Substitutions in a minibinder against an Azospirillaceae Hpt domain

The target was an Hpt domain-containing protein from Azospirillaceae, and the sequence used may represent a single domain of it: MTAHPETENWQLEDTPVLDRGVLTAHMNDLGVDLVRQIAEKYLEDAPSSVAAVQAALEAQDLPLLQRLIHRLGGGAQTVGLAALSAQAKKAEHALRQGQSEEGLREATRLLARVNSDLKALEEFRAGLKG

The site was almost entirely helical, with leucine, isoleucine and tyrosine side chains lying among polar and charged ones. The starting design was a helical minibinder of 68 residues: SEEEEEEIKKEIEELITALLLRAAYGGDEEAFAFIRRVAQAFRSGKGNLYAIKKALEKALKEFYKRSQ

Structure prediction before any mutation:
Amino acid sequence: MTAHPETENWQLEDTPVLDRGVLTAHMNDLGVDLVRQIAEKYLEDAPSSVAAVQAALEAQDLPLLQRLIHRLGGGAQTVGLAALSAQAKKAEHALRQGQSEEGLREATRLLARVNSDLKALEEFRAGLKG
Amino acid sequence: SEEEEEEIKKEIEELITALLLRAAYGGDEEAFAFIRRVAQAFRSGKGNLYAIKKALEKALKEFYKRSQ
């Protein structure tokens, strides 16, 4: 397994919406039933999380926006939503660096993709059997 | 007693799900790894279910304290 290039900027174009390798590893460790429950819980939490991100963006409450994006991205990474996680990390990084305009732009991109990415996870979850 | 055992298994699954996501949301890799090990013990079927549940309930209380 070779390390990535030194730059992370092009990673979103090559990042899958759903990383099935992450999910397969979890299924090997935890069993299909628990992974399905984890995906279900993330999907259940997601509308509230997305609404909170949207509200923080509209209010331009940058510290809150950063915290909410961090949380959404951490969960996304665990459930294999690799592209969503990468977009969240990009937005979070810009906000941490004080690059407010870039951070707001990347958060807008995060919100623009989130429902489609969540649909991919829901379709994966729906195909699981216990 | 079979109905009681199935209920505690469901409670354990719910606790594991909540704790893994909570650790993931916070980026807490150590906590995530710990809960994963408990889940593996539960999945093996050899552990004491009440002991597993108690360990998970203690972990949940600690997460509440840490998220303040």

In the starting model, the binder's first helix laid Glu13, Ile16, Thr17 and Leu21 along a strip formed by target Leu34, Gln37, Ile38, Lys41 and Tyr42. Further along, binder Ala24 met target Thr78, and binder Tyr25 reached target Tyr42, Asp45, Arg71 and Gly75. From the binder's second helix, Phe32, Arg36 and Arg43 faced the target stretch from His26 to Gly31.

All structures and effects on binding described here came from computation, and none from measurement. Each trial was made on the best design so far, the incumbent, and compared with it. Substitutions always refer to the binder.

Trial 1 made Gly26→Gln in the first helix, and predicted binding was reduced. The glycine had only grazed target His70, and the glutamine added no more than a glancing contact with target Arg71. Elsewhere, binder Thr17 lost its contact with target Gln37. The longer side chain may have disturbed the fit while gaining little, and it was not kept.

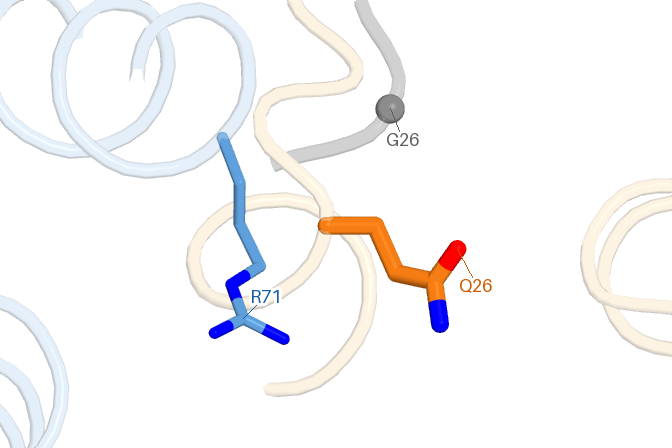
Gly26→Gln near target Arg71, with the old residue in gray, the new one in orange and the target in blue. Dashes in these pictures mark polar contacts in a single prediction; the text counts only contacts that most of the models share.

Trial 2 combined Glu13→Asp and Tyr25→Phe, which greatly reduced predicted binding. In the incumbent's first helix, Glu13 lay against target Leu34 and hydrogen-bonded to target Gln37, while Tyr25 hydrogen-bonded to target Asp45. The variant could not be placed reliably on the target, so its contacts were unknown. Aspartate has a shorter reach than glutamate and phenylalanine lacks the tyrosine hydroxyl, so both bonds may have suffered, but neither substitution could be blamed alone. Both were discarded.

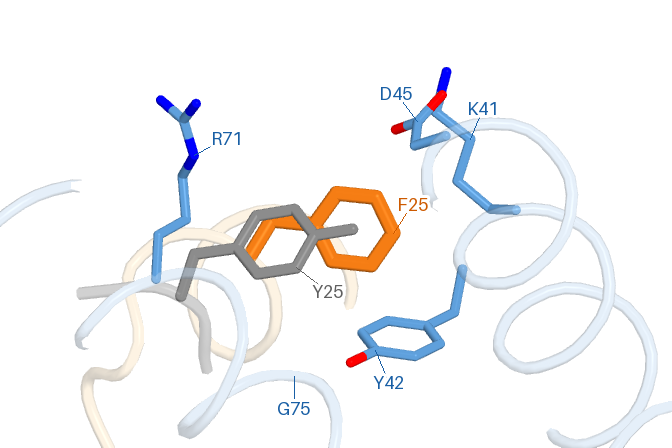
Tyr25→Phe among target Lys41, Tyr42, Asp45, Arg71 and Gly75.

With Arg36→Tyr in trial 3, predicted binding was greatly improved. From the second helix, the arginine had rested against target Asp29 alone. The tyrosine hydrogen-bonded to target His26 and Asp29 and fitted against both, as well as target Leu30. A rigid ring with a polar tip probably suited this mixed surface better than a flexible charged chain, even beside an acidic residue. Binder Tyr25 also settled against target Asp45, while binder Thr17 and Ala24 loosened from target Gln37 and Thr78, respectively. This design became the incumbent.

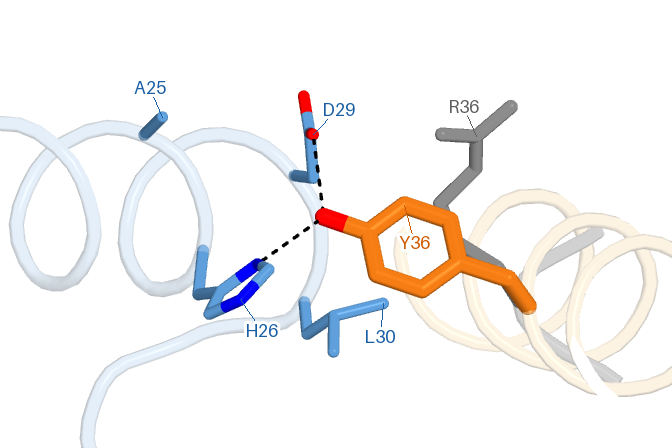
Arg36→Tyr beside target Ala25, His26, Asp29 and Leu30.

Trial 4 paired Arg43→Asn with Ala59→Val and improved predicted binding. Binder Arg43, in the second helix, had lain against target Leu30 and Gly31. The asparagine kept the Leu30 contact and formed a hydrogen bond to the backbone of target Asp29. Position 59, in the binder's third helix, had no lasting contact with the target before or after. The backbone bond was a plausible source of the gain, though an effect of valine within the binder could not be excluded. Both substitutions joined Tyr36 in the incumbent.

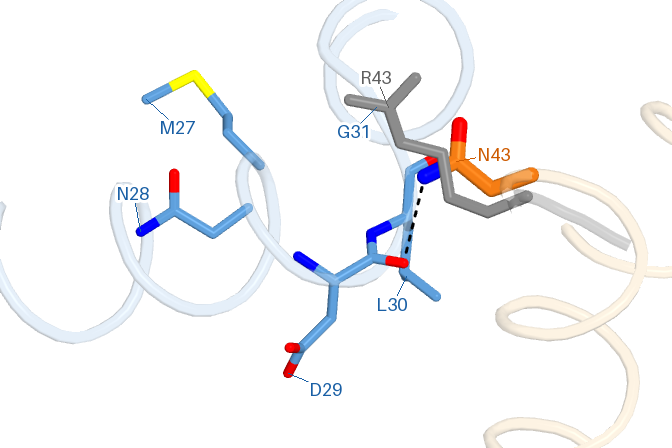
Arg43→Asn beside the target stretch from Met27 to Gly31.

Ala24→Gln, in trial 5, reduced predicted binding. The first-helix alanine had only brushed target Gly74, Gly75 and Thr78. The glutamine pressed against Gly74 and hydrogen-bonded to its backbone and to Thr78, but neighbouring binder Tyr25 lost its contact with target Tyr42. Making room for a long side chain may have cost more in aromatic packing than the new bonds returned. The alanine was retained.

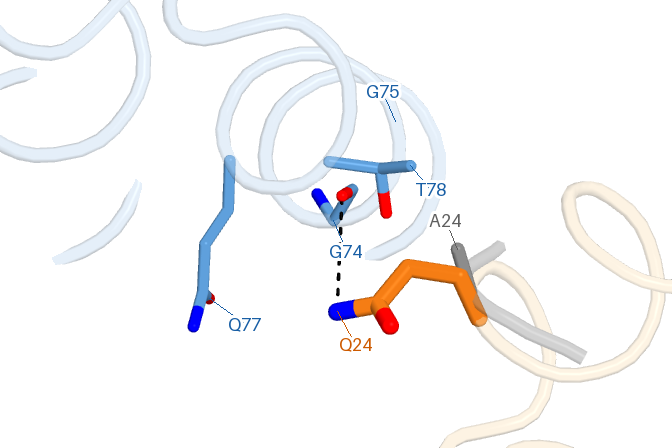
Ala24→Gln with target Gly74, Gly75, Gln77 and Thr78.

Trial 6 introduced Gln40→Lys and Ile52→Met, leaving predicted binding essentially unchanged. Binder Gln40, in the second helix, touched target Asp29, and the lysine preserved that contact while adding a salt bridge. Neither residue at position 52, in the binder's third helix, engaged the target steadily. A salt bridge near solvent often barely repays the cost of shedding water, which may have applied here. Neither substitution was carried forward.

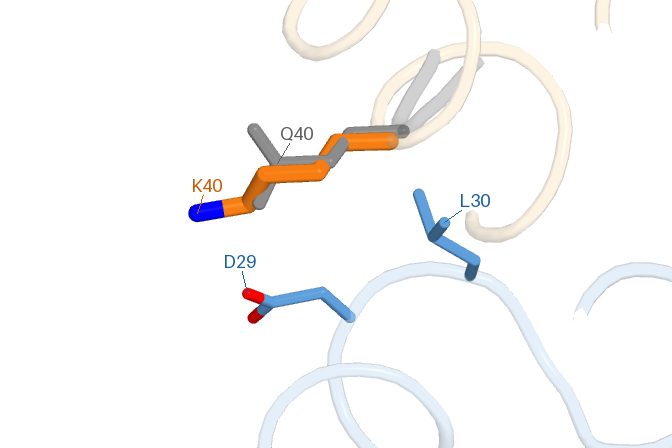
Gln40→Lys next to target Asp29 and Leu30.

After Glu14→Lys in trial 7, predicted binding was about the same. Both side chains made only marginal contact with target Gln37, so this first-helix position was probably too peripheral for a charge reversal to matter. The incumbent stood.

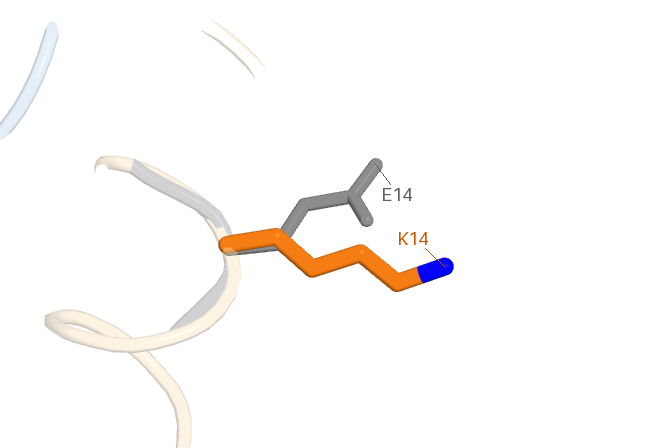
Glu14→Lys, with no target residue close enough to be drawn.

Trial 8 made Gln40→Lys alone, and predicted binding was unchanged. The lysine again added a salt bridge to the existing contact with target Asp29. This made it unlikely that the methionine in trial 6 had masked a benefit, and the binder kept Gln40.

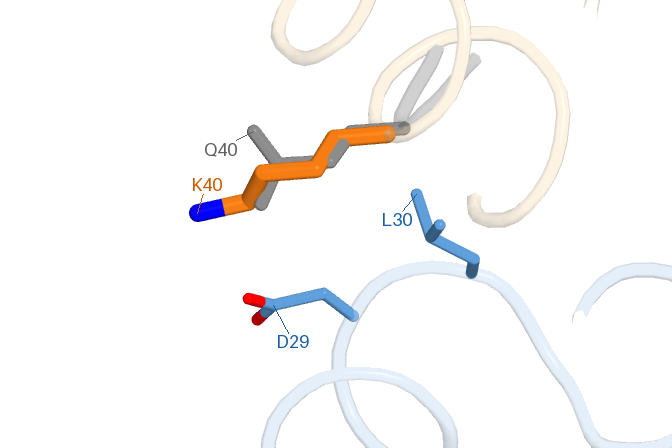
Gln40→Lys with target Asp29 and Leu30.

Lys10→Arg, in trial 9, made no appreciable difference to predicted binding. The exchange preserved a positive charge at a first-helix position where neither residue held a contact with the target. It was not adopted.

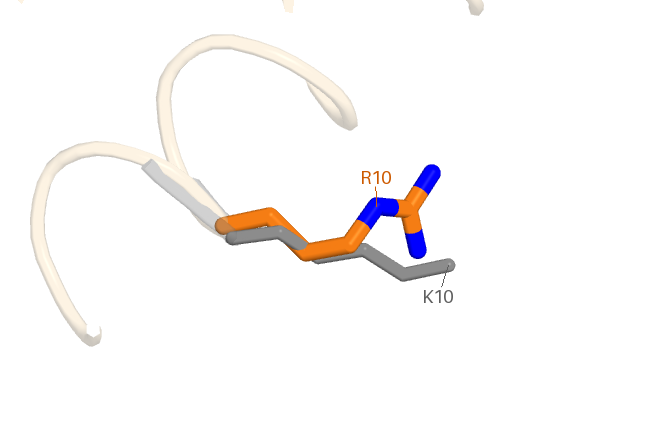
Lys10→Arg, with no target residue near enough to show.

In trial 10, Gln40→Ser left predicted binding unchanged. The short serine gave up the glutamine's packing against target Asp29 and only skimmed that residue and target Leu30. That packing apparently contributed little, and the incumbent remained.

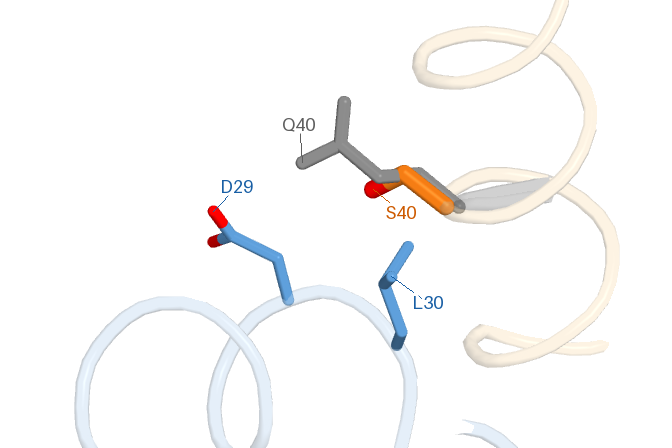
Gln40→Ser near target Asp29 and Leu30.

Trial 11 brought Gln40→Met, and predicted binding held level. Methionine, similar in length to glutamine but nonpolar, leaned on target Asp29 as the glutamine had. The amide therefore seemed dispensable, but replacing it offered no advantage and the substitution was dropped.

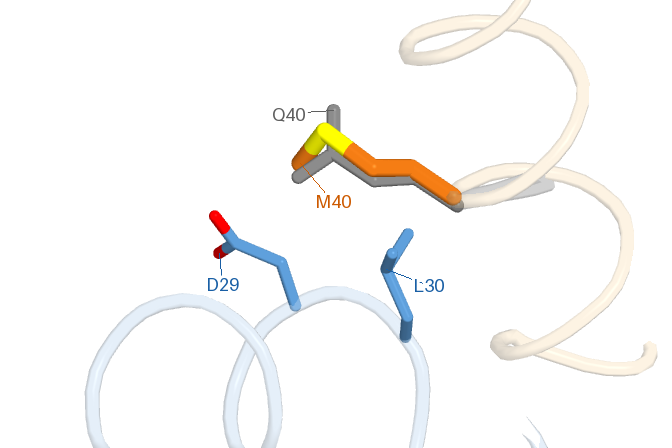
Gln40→Met beside target Asp29 and Leu30.

Gln40→Asn followed in trial 12, with predicted binding again unchanged. The shorter amide traded packing against target Asp29 for a hydrogen bond to its backbone. Several ways of meeting that aspartate had now fared alike, which suggested a permissive binder position. The glutamine stayed.

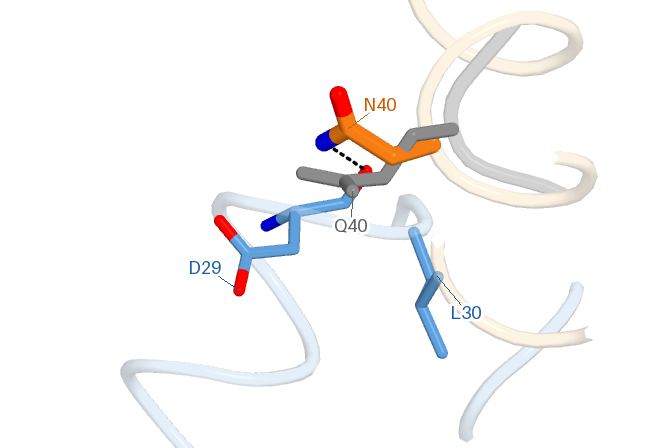
Gln40→Asn alongside target Asp29 and Leu30.

Trial 13 joined Glu14→Lys to Phe32→Tyr without noticeably changing predicted binding. This time the lysine lost the faint contact with target Gln37. In the second helix, the tyrosine sat against target Thr78 just as the phenylalanine had, and its hydroxyl found no hydrogen-bond partner on the target. The ring was presumably sufficient, and neither substitution was kept.

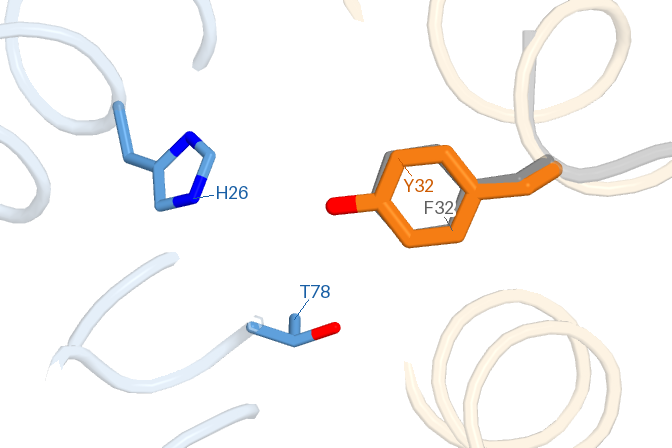
Phe32→Tyr with target His26 and Thr78.

When trial 14 made Ile16→Trp and Gln40→Arg, predicted binding was greatly reduced. The first-helix isoleucine had contacted target Leu34, whereas the tryptophan spread across target Leu30, Leu34 and Ile38. The arginine simply maintained the contact with target Asp29. Given the tolerance seen at binder position 40, the likelier cause was a bulky indole crowding the hydrophobic patch despite its wider contacts. Neither substitution was tried alone, however, and both were rejected.

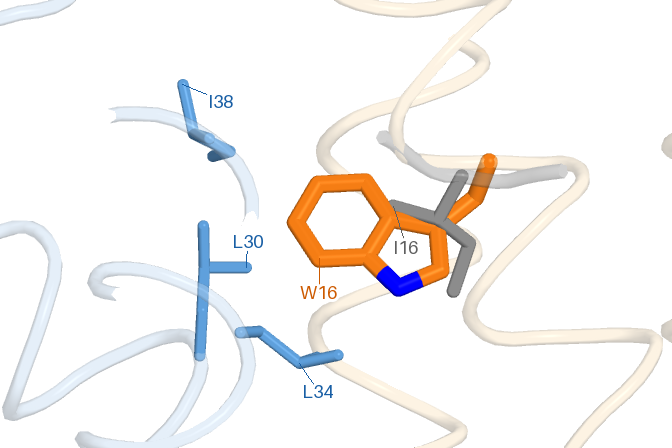
Ile16→Trp against target Leu30, Leu34 and Ile38.

Trial 15, Gly26→Ser, left predicted binding where it was. Like the glycine, the serine made only slight contact with target His70. Taken with trial 1, this suggested that the position accepted a small side chain more readily than a long one. The incumbent kept its glycine.

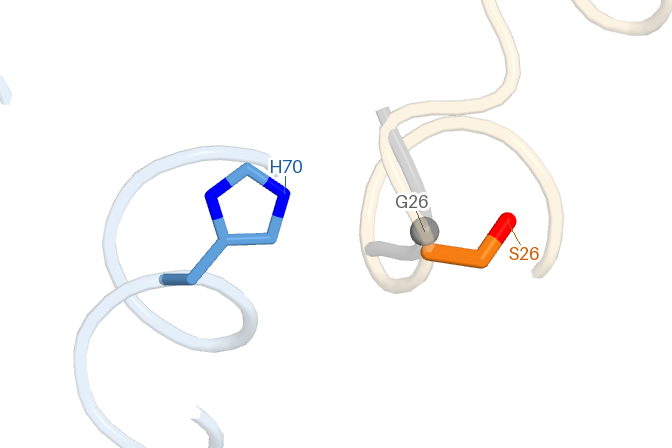
Gly26→Ser near target His70.

Gln40→Tyr and Asn43→Leu came together in trial 16 and sharply reduced predicted binding. The tyrosine still touched target Asp29 and the leucine still touched target Leu30, but the hydrogen bond from binder position 43 to the target backbone was gone. A leucine side chain cannot make that bond and may have left a backbone group covered but unpaired. The bulky tyrosine could also have contributed, and the pair was discarded.

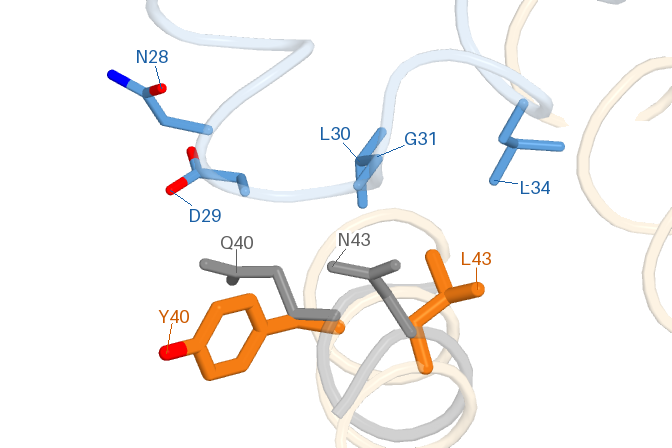
Asn43→Leu and Gln40→Tyr with target Asn28, Asp29, Leu30, Gly31 and Leu34.

Trial 17 combined Glu14→Ala with Asn43→Ser, and predicted binding was unchanged. The alanine lost a marginal contact with target Gln37. The serine stayed against target Leu30 and hydrogen-bonded to that residue's backbone in place of the backbone of target Asp29. This supported the inference that binder position 43 was suited to a short polar side chain able to bond to the main chain. The incumbent was retained.

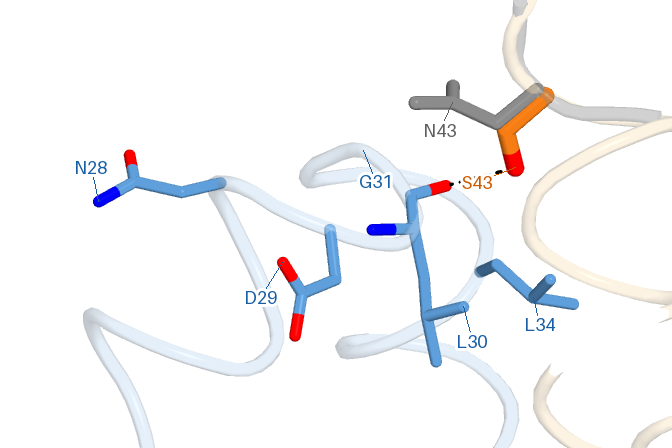
Asn43→Ser with target Asn28, Asp29, Leu30, Gly31 and Leu34.

With Thr17→Val and Gln40→Lys in trial 18, predicted binding stayed about the same. Valine, close to threonine in shape, preserved the first helix's contacts with target Ile38 and Lys41 and added one with target Gln37. The new lysine formed its usual salt bridge with target Asp29. Shape seemed to matter more than the hydroxyl at binder position 17, and neither substitution was taken up.

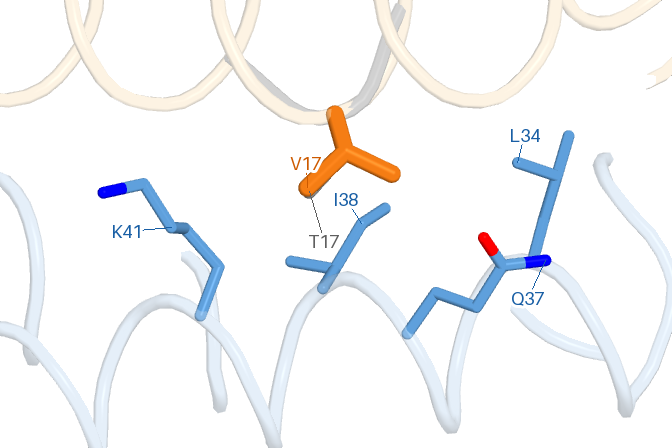
Thr17→Val among target Leu34, Gln37, Ile38 and Lys41.

Trial 19 made Ala24→Ser, which left predicted binding unchanged. Where the alanine had lightly touched target Gly74, Gly75 and Thr78, the serine hydrogen-bonded to Thr78. Unlike the glutamine of trial 5, it did so without separating binder Tyr25 from target Tyr42. A small residue appeared to fit, but the bond brought no evident gain and the alanine stayed.

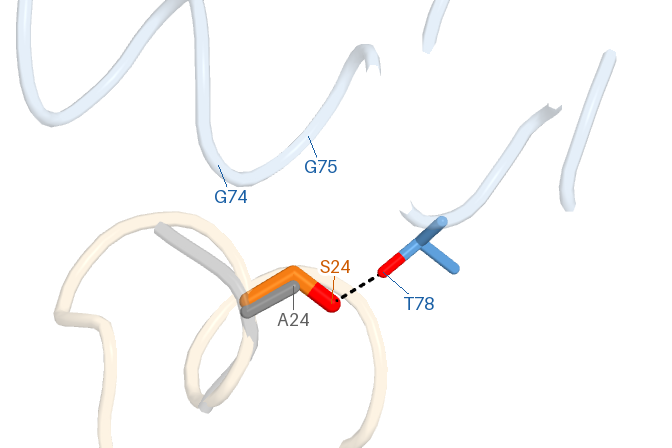
Ala24→Ser beside target Gly74, Gly75 and Thr78.

The best design overall was the incumbent from trial 4, carrying Arg36→Tyr, Arg43→Asn and Ala59→Val. Its predicted binding was greatly improved over the start, and its interface was modelled with confidence. Its sequence was: SEEEEEEIKKEIEELITALLLRAAYGGDEEAFAFIYRVAQAFNSGKGNLYAIKKALEKVLKEFYKRSQ

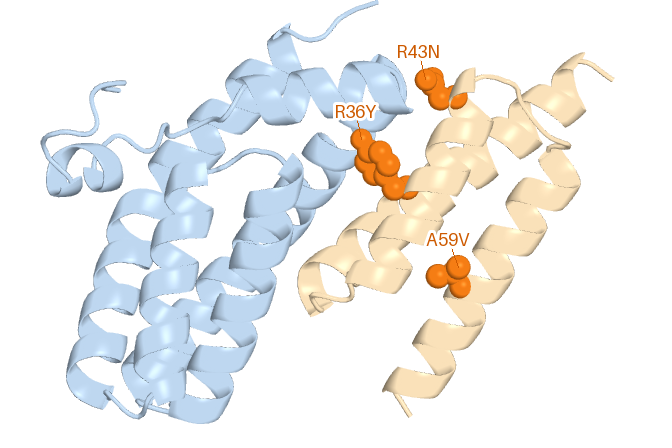
The whole final complex, with the target in pale blue, the binder in pale orange and the side chains from Arg36→Tyr, Arg43→Asn and Ala59→Val as orange spheres.

On the binder's second helix, the predictions favored tyrosine at position 36, where it both packed and hydrogen-bonded in the patch formed by target His26, Asp29 and Leu30. This was the only gain traced to a single substitution. At binder position 43 they favored a short polar residue, asparagine or serine, bonded to the target backbone, although that evidence came entirely from paired substitutions. Either phenylalanine or tyrosine served at binder position 32, against target Thr78.

On the first helix, the favored models covered target Leu34, Ile38, Lys41 and Tyr42 with moderately sized binder side chains: Ile16, threonine or valine at 17, and Leu21, which was never varied. Binder Glu13 and Tyr25 flanked these with hydrogen bonds to target Gln37 and Asp45, and binder positions 24 and 26 did best kept small.

The predictions argued against glutamine at binder position 24 or 26. They argued strongly against the pairs that put tryptophan at 16, put leucine at 43, or trimmed Glu13 and Tyr25 together. Varying binder positions 10, 14 and 40 gained nothing, even with a new salt bridge or hydrogen bond at 40. Overall, they favored side chains sized to the available space, with polar groups added where the existing aromatic packing could stay intact.